# A nanobody against a phage helix-turn-helix protein

The starting design was a nanobody set against a helix-turn-helix DNA binding domain protein from Caudoviricetes, the tailed phages. Residues are numbered sequentially along each chain, not by an antibody scheme.

Target: MSCYKKSRRVYSERTLPKFHVLNPDDVRRMRKLAEDGWTQRKIAAEFGVSEYTVSVTVRRLAWPDID

Starting nanobody: QVQLVESGGGLVQAGGSLRLSCAVSGRTSDVTQVGWFRQAPGKEREFVATILWLTGRTLYADSVKGRFTISRDTAKNMVFLQMNSLKIEDTALYYCAVIVDKPGARGYREEEYDYWGQGTQVTVSS

All structures and outcomes here were computed, with binding judged from predicted interfaces and never measured.

The nanobody used all three CDRs. Its Q33, T50, L52, R57 and L59 gathered around the target's loop residue F19, while L52, L54 and T55 covered the target's helical F47. In CDR1, T32 lay against the target's A45 and E46. CDR3 reached the helix bearing R41 and the loop after it, and also touched the target's L16.

## L54V

The binder's L54, in CDR2, rested on the target's W38, E46 and F47. With valine there, the mutant was expected to be a weaker binder than the starting design. It could not be placed reliably on the target. Valine is shorter and branches nearer the backbone, so it probably could not reach across the aromatic patch.

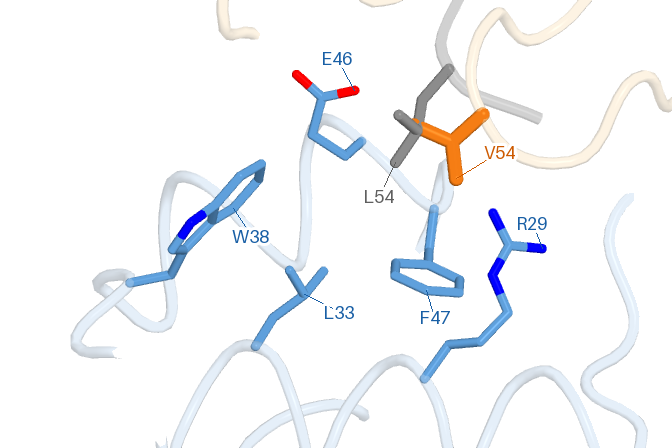
L54V near the target's W38, E46 and F47, with the old side chain gray, the new one orange and target residues blue. Throughout, dashed lines are the polar contacts of just the one model drawn; some don't hold up in repeat predictions, and the text doesn't count them.

## R106Y

R106, in the binder's CDR3, lay against the target's L16. Exchanging it for tyrosine gave what was expected to be a weaker binder, with no dependable docking. A rigid ring may fit poorly where a flexible, charged chain had lain, though the original contact explains little.

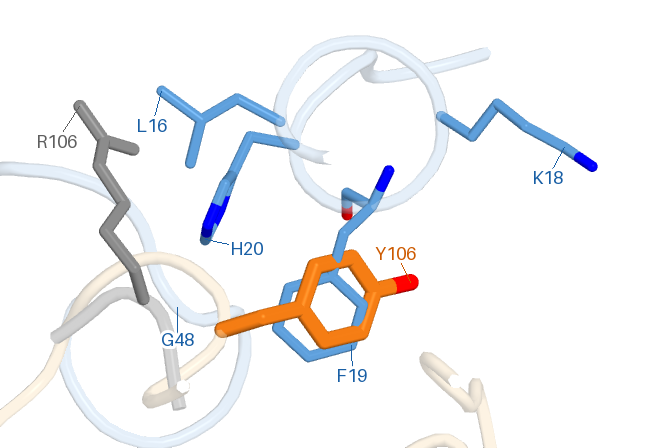
R106Y laid onto the earlier pose, beside the target's L16, F19 and H20.

## P103M

The binder's P103 nestled among the target's R41, A44, A45 and E51. The methionine mutant was expected to be a weaker binder, and its position on the target was uncertain. Proline is compact and restrains the backbone, so a long, flexible replacement may have both crowded the helix and loosened CDR3.

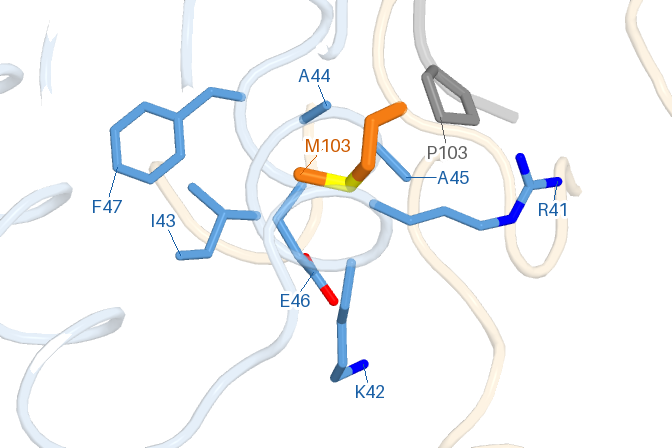
P103M laid onto the earlier pose, with the target's R41, A44 and A45.

## L59G

L59, in CDR2, was among the binder residues surrounding the target's F19. Cut back to glycine, it left a mutant expected to be about as strong a binder as the starting design, which remained the running best. G59 only grazed F19, and the binder's L52 lost its hold on that ring too. Presumably enough neighbours remained around F19 to make this leucine dispensable.

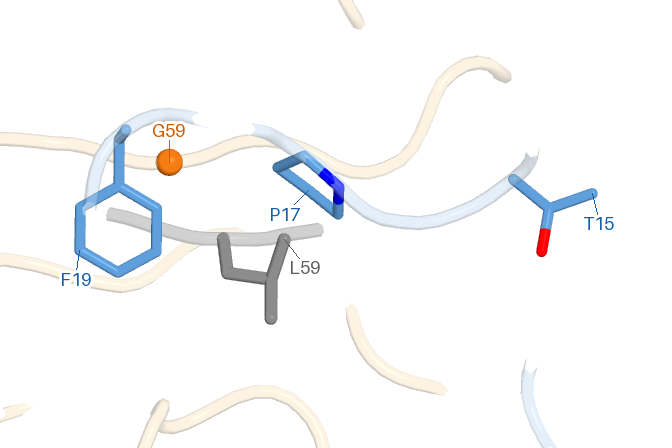
L59G beside the target's T15, P17 and F19.

## T55R

The binder's T55, also in CDR2, touched the target's F47. Arginine here was expected to make a weaker binder, and no convincing complex emerged. A long, charged side chain may be ill suited to a spot beside both a phenyl ring and the target's own positive R29.

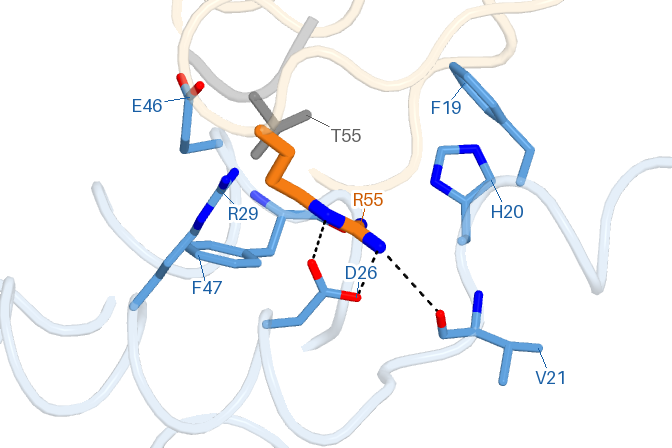
T55R with the target's D26, R29 and F47.

## V31I

V31, in the binder's CDR1, only brushed the target's E46. Isoleucine added a single carbon, and the mutant was expected to be a weaker binder. Its docking was unresolved. So marginal a contact does not explain the result.

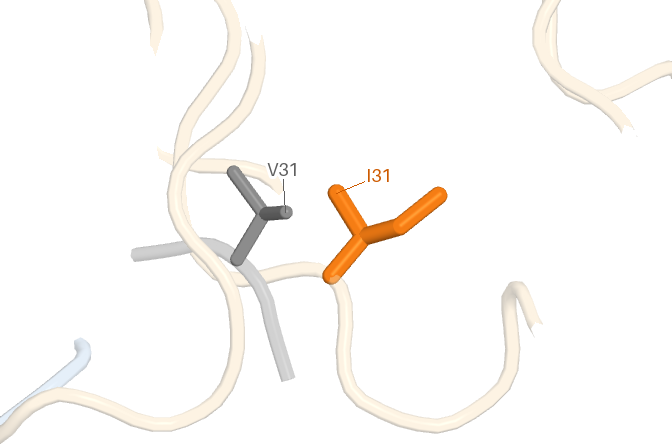
V31I, with no target residue close enough to be drawn.

## L52R

The binder's L52, in CDR2, bridged the target's F19 and F47. With arginine in its place, the design was expected to be a weaker binder and lacked a trustworthy pose. Leucine suits the space between aromatic rings, whereas a charge would likely be costly to bury there.

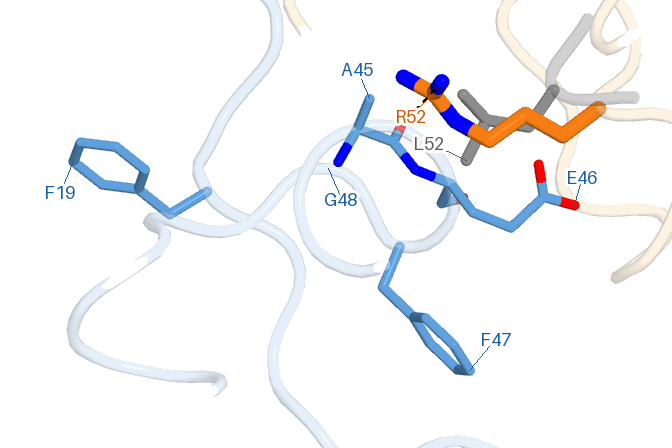
L52R among the target's F19, E46 and F47.

## L54K

Lysine replaced the binder's L54, the residue lying on the target's W38, E46 and F47. A weaker binder was expected, and the model offered no secure placement. Any attraction to E46 apparently did not compensate. Together with valine, this suggested that the site needed both leucine's reach and its nonpolar tip.

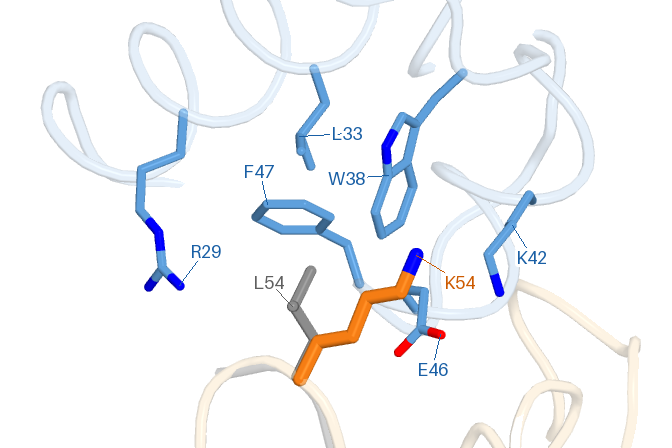
L54K laid onto the earlier pose, near the target's W38, E46 and F47.

## P103Q

Glutamine took the place of the binder's P103, which sat against the target's R41, A44, A45 and E51. This mutant was expected to be a weaker binder, with no well-defined docking. Since polar and nonpolar replacements both fared poorly, the likely common cause was loss of proline's small, rigid ring.

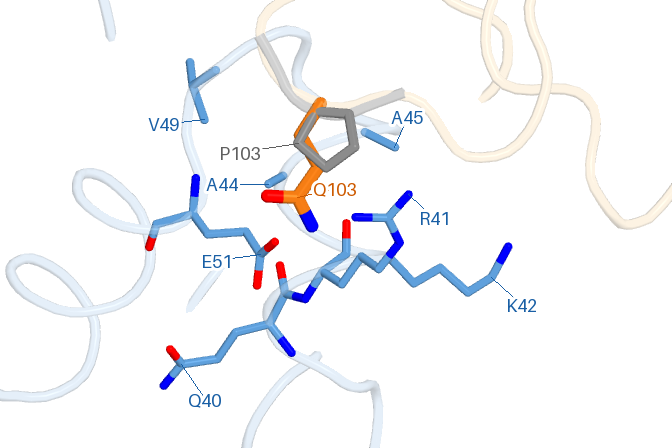
P103Q laid onto the earlier pose, with the target's R41, A44 and E51.

## G104M

The binder's G104 made a backbone-to-backbone hydrogen bond with the target's V49. Methionine here was expected to yield a weaker binder, and the complex could not be modelled with confidence. Glycine allows close approach and unusual backbone angles, either of which this bond may have required.

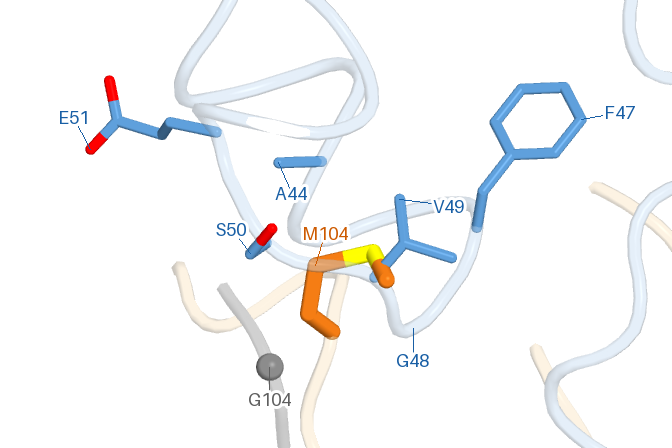
G104M laid onto the earlier pose, beside the target's G48, V49 and S50.

## T55I

The binder's T55, resting on the target's F47, was changed to isoleucine. The mutant was expected to be a stronger binder than the starting design and became the running best. I55 kept the F47 contact and also reached the target's R29. Isoleucine retains threonine's branching but trades the hydroxyl for more hydrocarbon, which probably suited the ring and the aliphatic stem of R29 better than either threonine or arginine had.

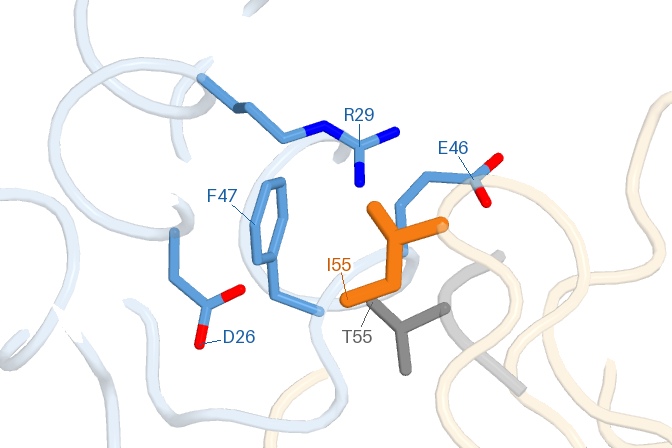
T55I with the target's D26, R29, E46 and F47.

## L52V

With T55I carried forward, the binder's L52, between the target's F19 and F47, was shortened to valine. Against the running best, this was expected to be a weaker binder. V52 touched F47 but not F19, and the nanobody shifted. Its T50 left F19 and its P103 left E51, while its L54 met F47, R106 met F19, and R57 hydrogen-bonded to the backbone of the target's V21. Valine was probably too short to span both rings, and the new contacts seemingly did not make up for it.

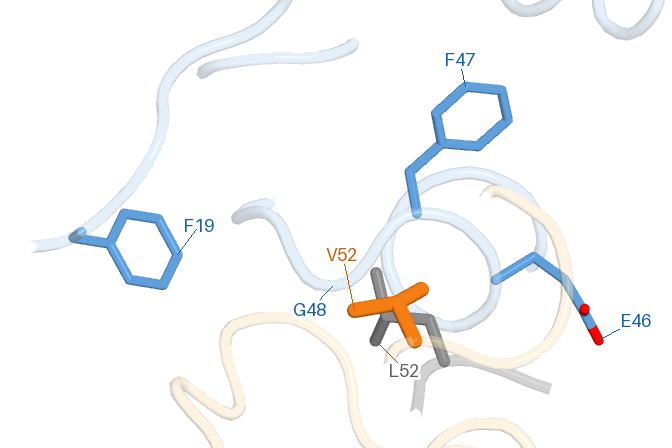
L52V near the target's F19, F47 and G48.

## I55G

The binder's I55, lying on the target's R29 and F47, was reduced to glycine. The result was expected to be a much weaker binder than the running best, and no reliable pose was found. Removing the side chain took away that packing and may also have made CDR2 floppier, consistent with a preference for branched, nonpolar bulk here.

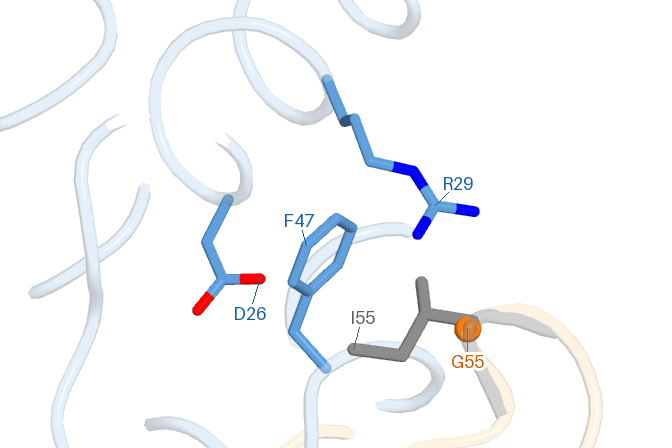
I55G laid onto the earlier pose, beside the target's D26, R29 and F47.

## D101L

D101, in the binder's CDR3, held the target's R41 through a salt bridge and a backbone hydrogen bond. With leucine there, the mutant was expected to be a much stronger binder, and T55I+D101L became the running best. The salt bridge was gone, but the backbone bond survived and L101 lay against the target's K42. Elsewhere, the binder's R106 gained a backbone hydrogen bond to the target's H20, and P103 lost contact with A45.

An exposed salt bridge often contributes little because water competes for both charges. Covering the hydrocarbon stem of K42 may have been worth more, and the resettling of CDR3 may have helped.

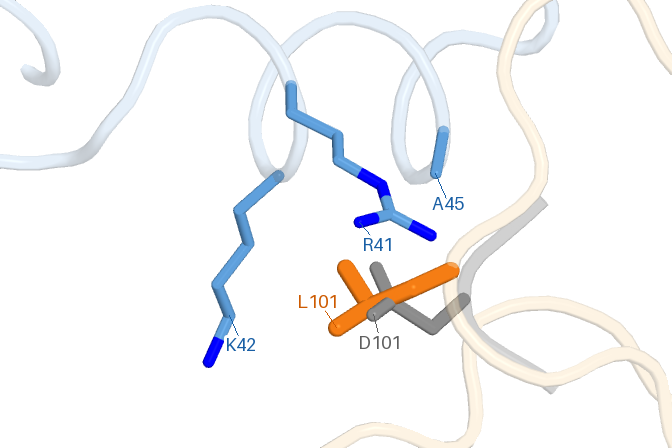
D101L with the target's R41, K42 and A45.

## L52R revisited

Arginine was now placed at the binder's position 52 in T55I+D101L, where leucine touched the target's F19, F47 and G48. It was expected to be a much weaker binder than the running best. R52 hydrogen-bonded to the backbone of the target's A45 but gave up leucine's packing. The binder's L54 picked up the target's L33, while R106 lost its bond to H20. A polar contact was apparently poor compensation for leaving the aromatic pair unbridged.

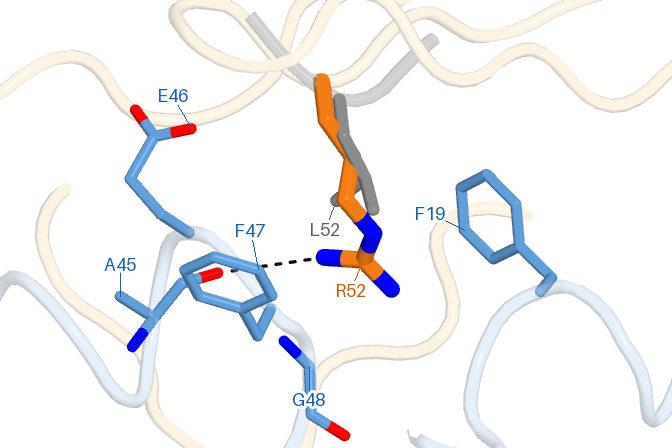
L52R near the target's F19, A45, F47 and G48.

## R57L

The binder's R57, in CDR2, lay on the target's F19 and formed a salt bridge with D26. The leucine mutant was expected to be a much weaker binder than the running best, and its placement was uncertain. Leucine could offer F19 a nonpolar surface but nothing to D26. Unlike the charge at position 101, this one may have helped fix the pose.

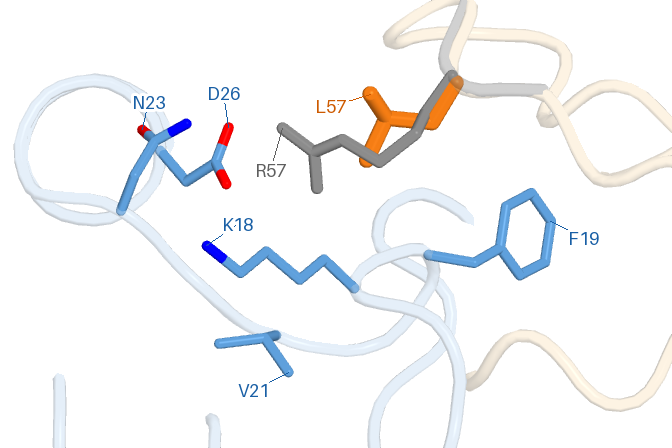
R57L laid onto the earlier pose, with the target's F19, V21 and D26.

## T55I+D101L

The best design overall was T55I+D101L, expected to be a much stronger binder than the start, with a moderately confident predicted interface.

Final nanobody: QVQLVESGGGLVQAGGSLRLSCAVSGRTSDVTQVGWFRQAPGKEREFVATILWLIGRTLYADSVKGRFTISRDTAKNMVFLQMNSLKIEDTALYYCAVIVLKPGARGYREEEYDYWGQGTQVTVSS

In this model I55 still lay on the target's F47, but the R29 contact had passed to the binder's L54. Backbone hydrogen bonds also joined the binder's L54 to E46 and its S29 to K42.

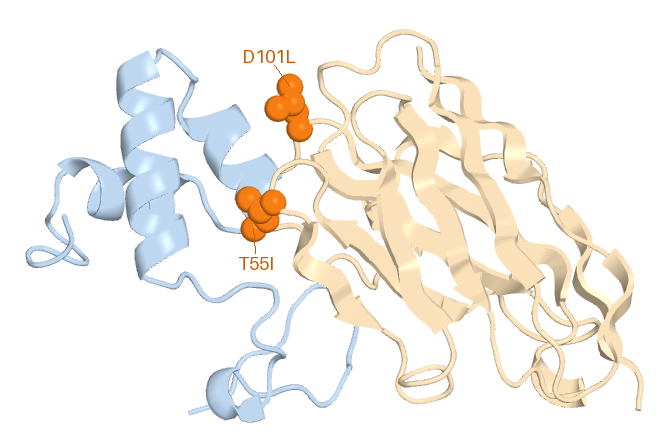
The final complex, with the target pale blue, the binder pale orange and the side chains that differ from the start as orange spheres.

## What this target wants from a binder

The predictions favored well-fitted nonpolar side chains over the target's F19, F47 and W38: leucine at binder positions 52 and 54, and isoleucine at 55. Shorter or positively charged replacements were disfavored at all three. Position 59 tolerated losing its side chain.

In CDR3, they favored leucine at 101 against the target's K42, compact proline at 103 against the helix, and glycine at 104 for backbone pairing with V49. Longer side chains at 103 and 104 were disfavored, as were tyrosine at 106 and, in CDR1, isoleucine at 31, the last two for unclear reasons.

Salt bridges had to be judged individually. The predictions favored giving up the one to the target's R41, but keeping arginine at binder position 57, where it both lay on F19 and paired with D26.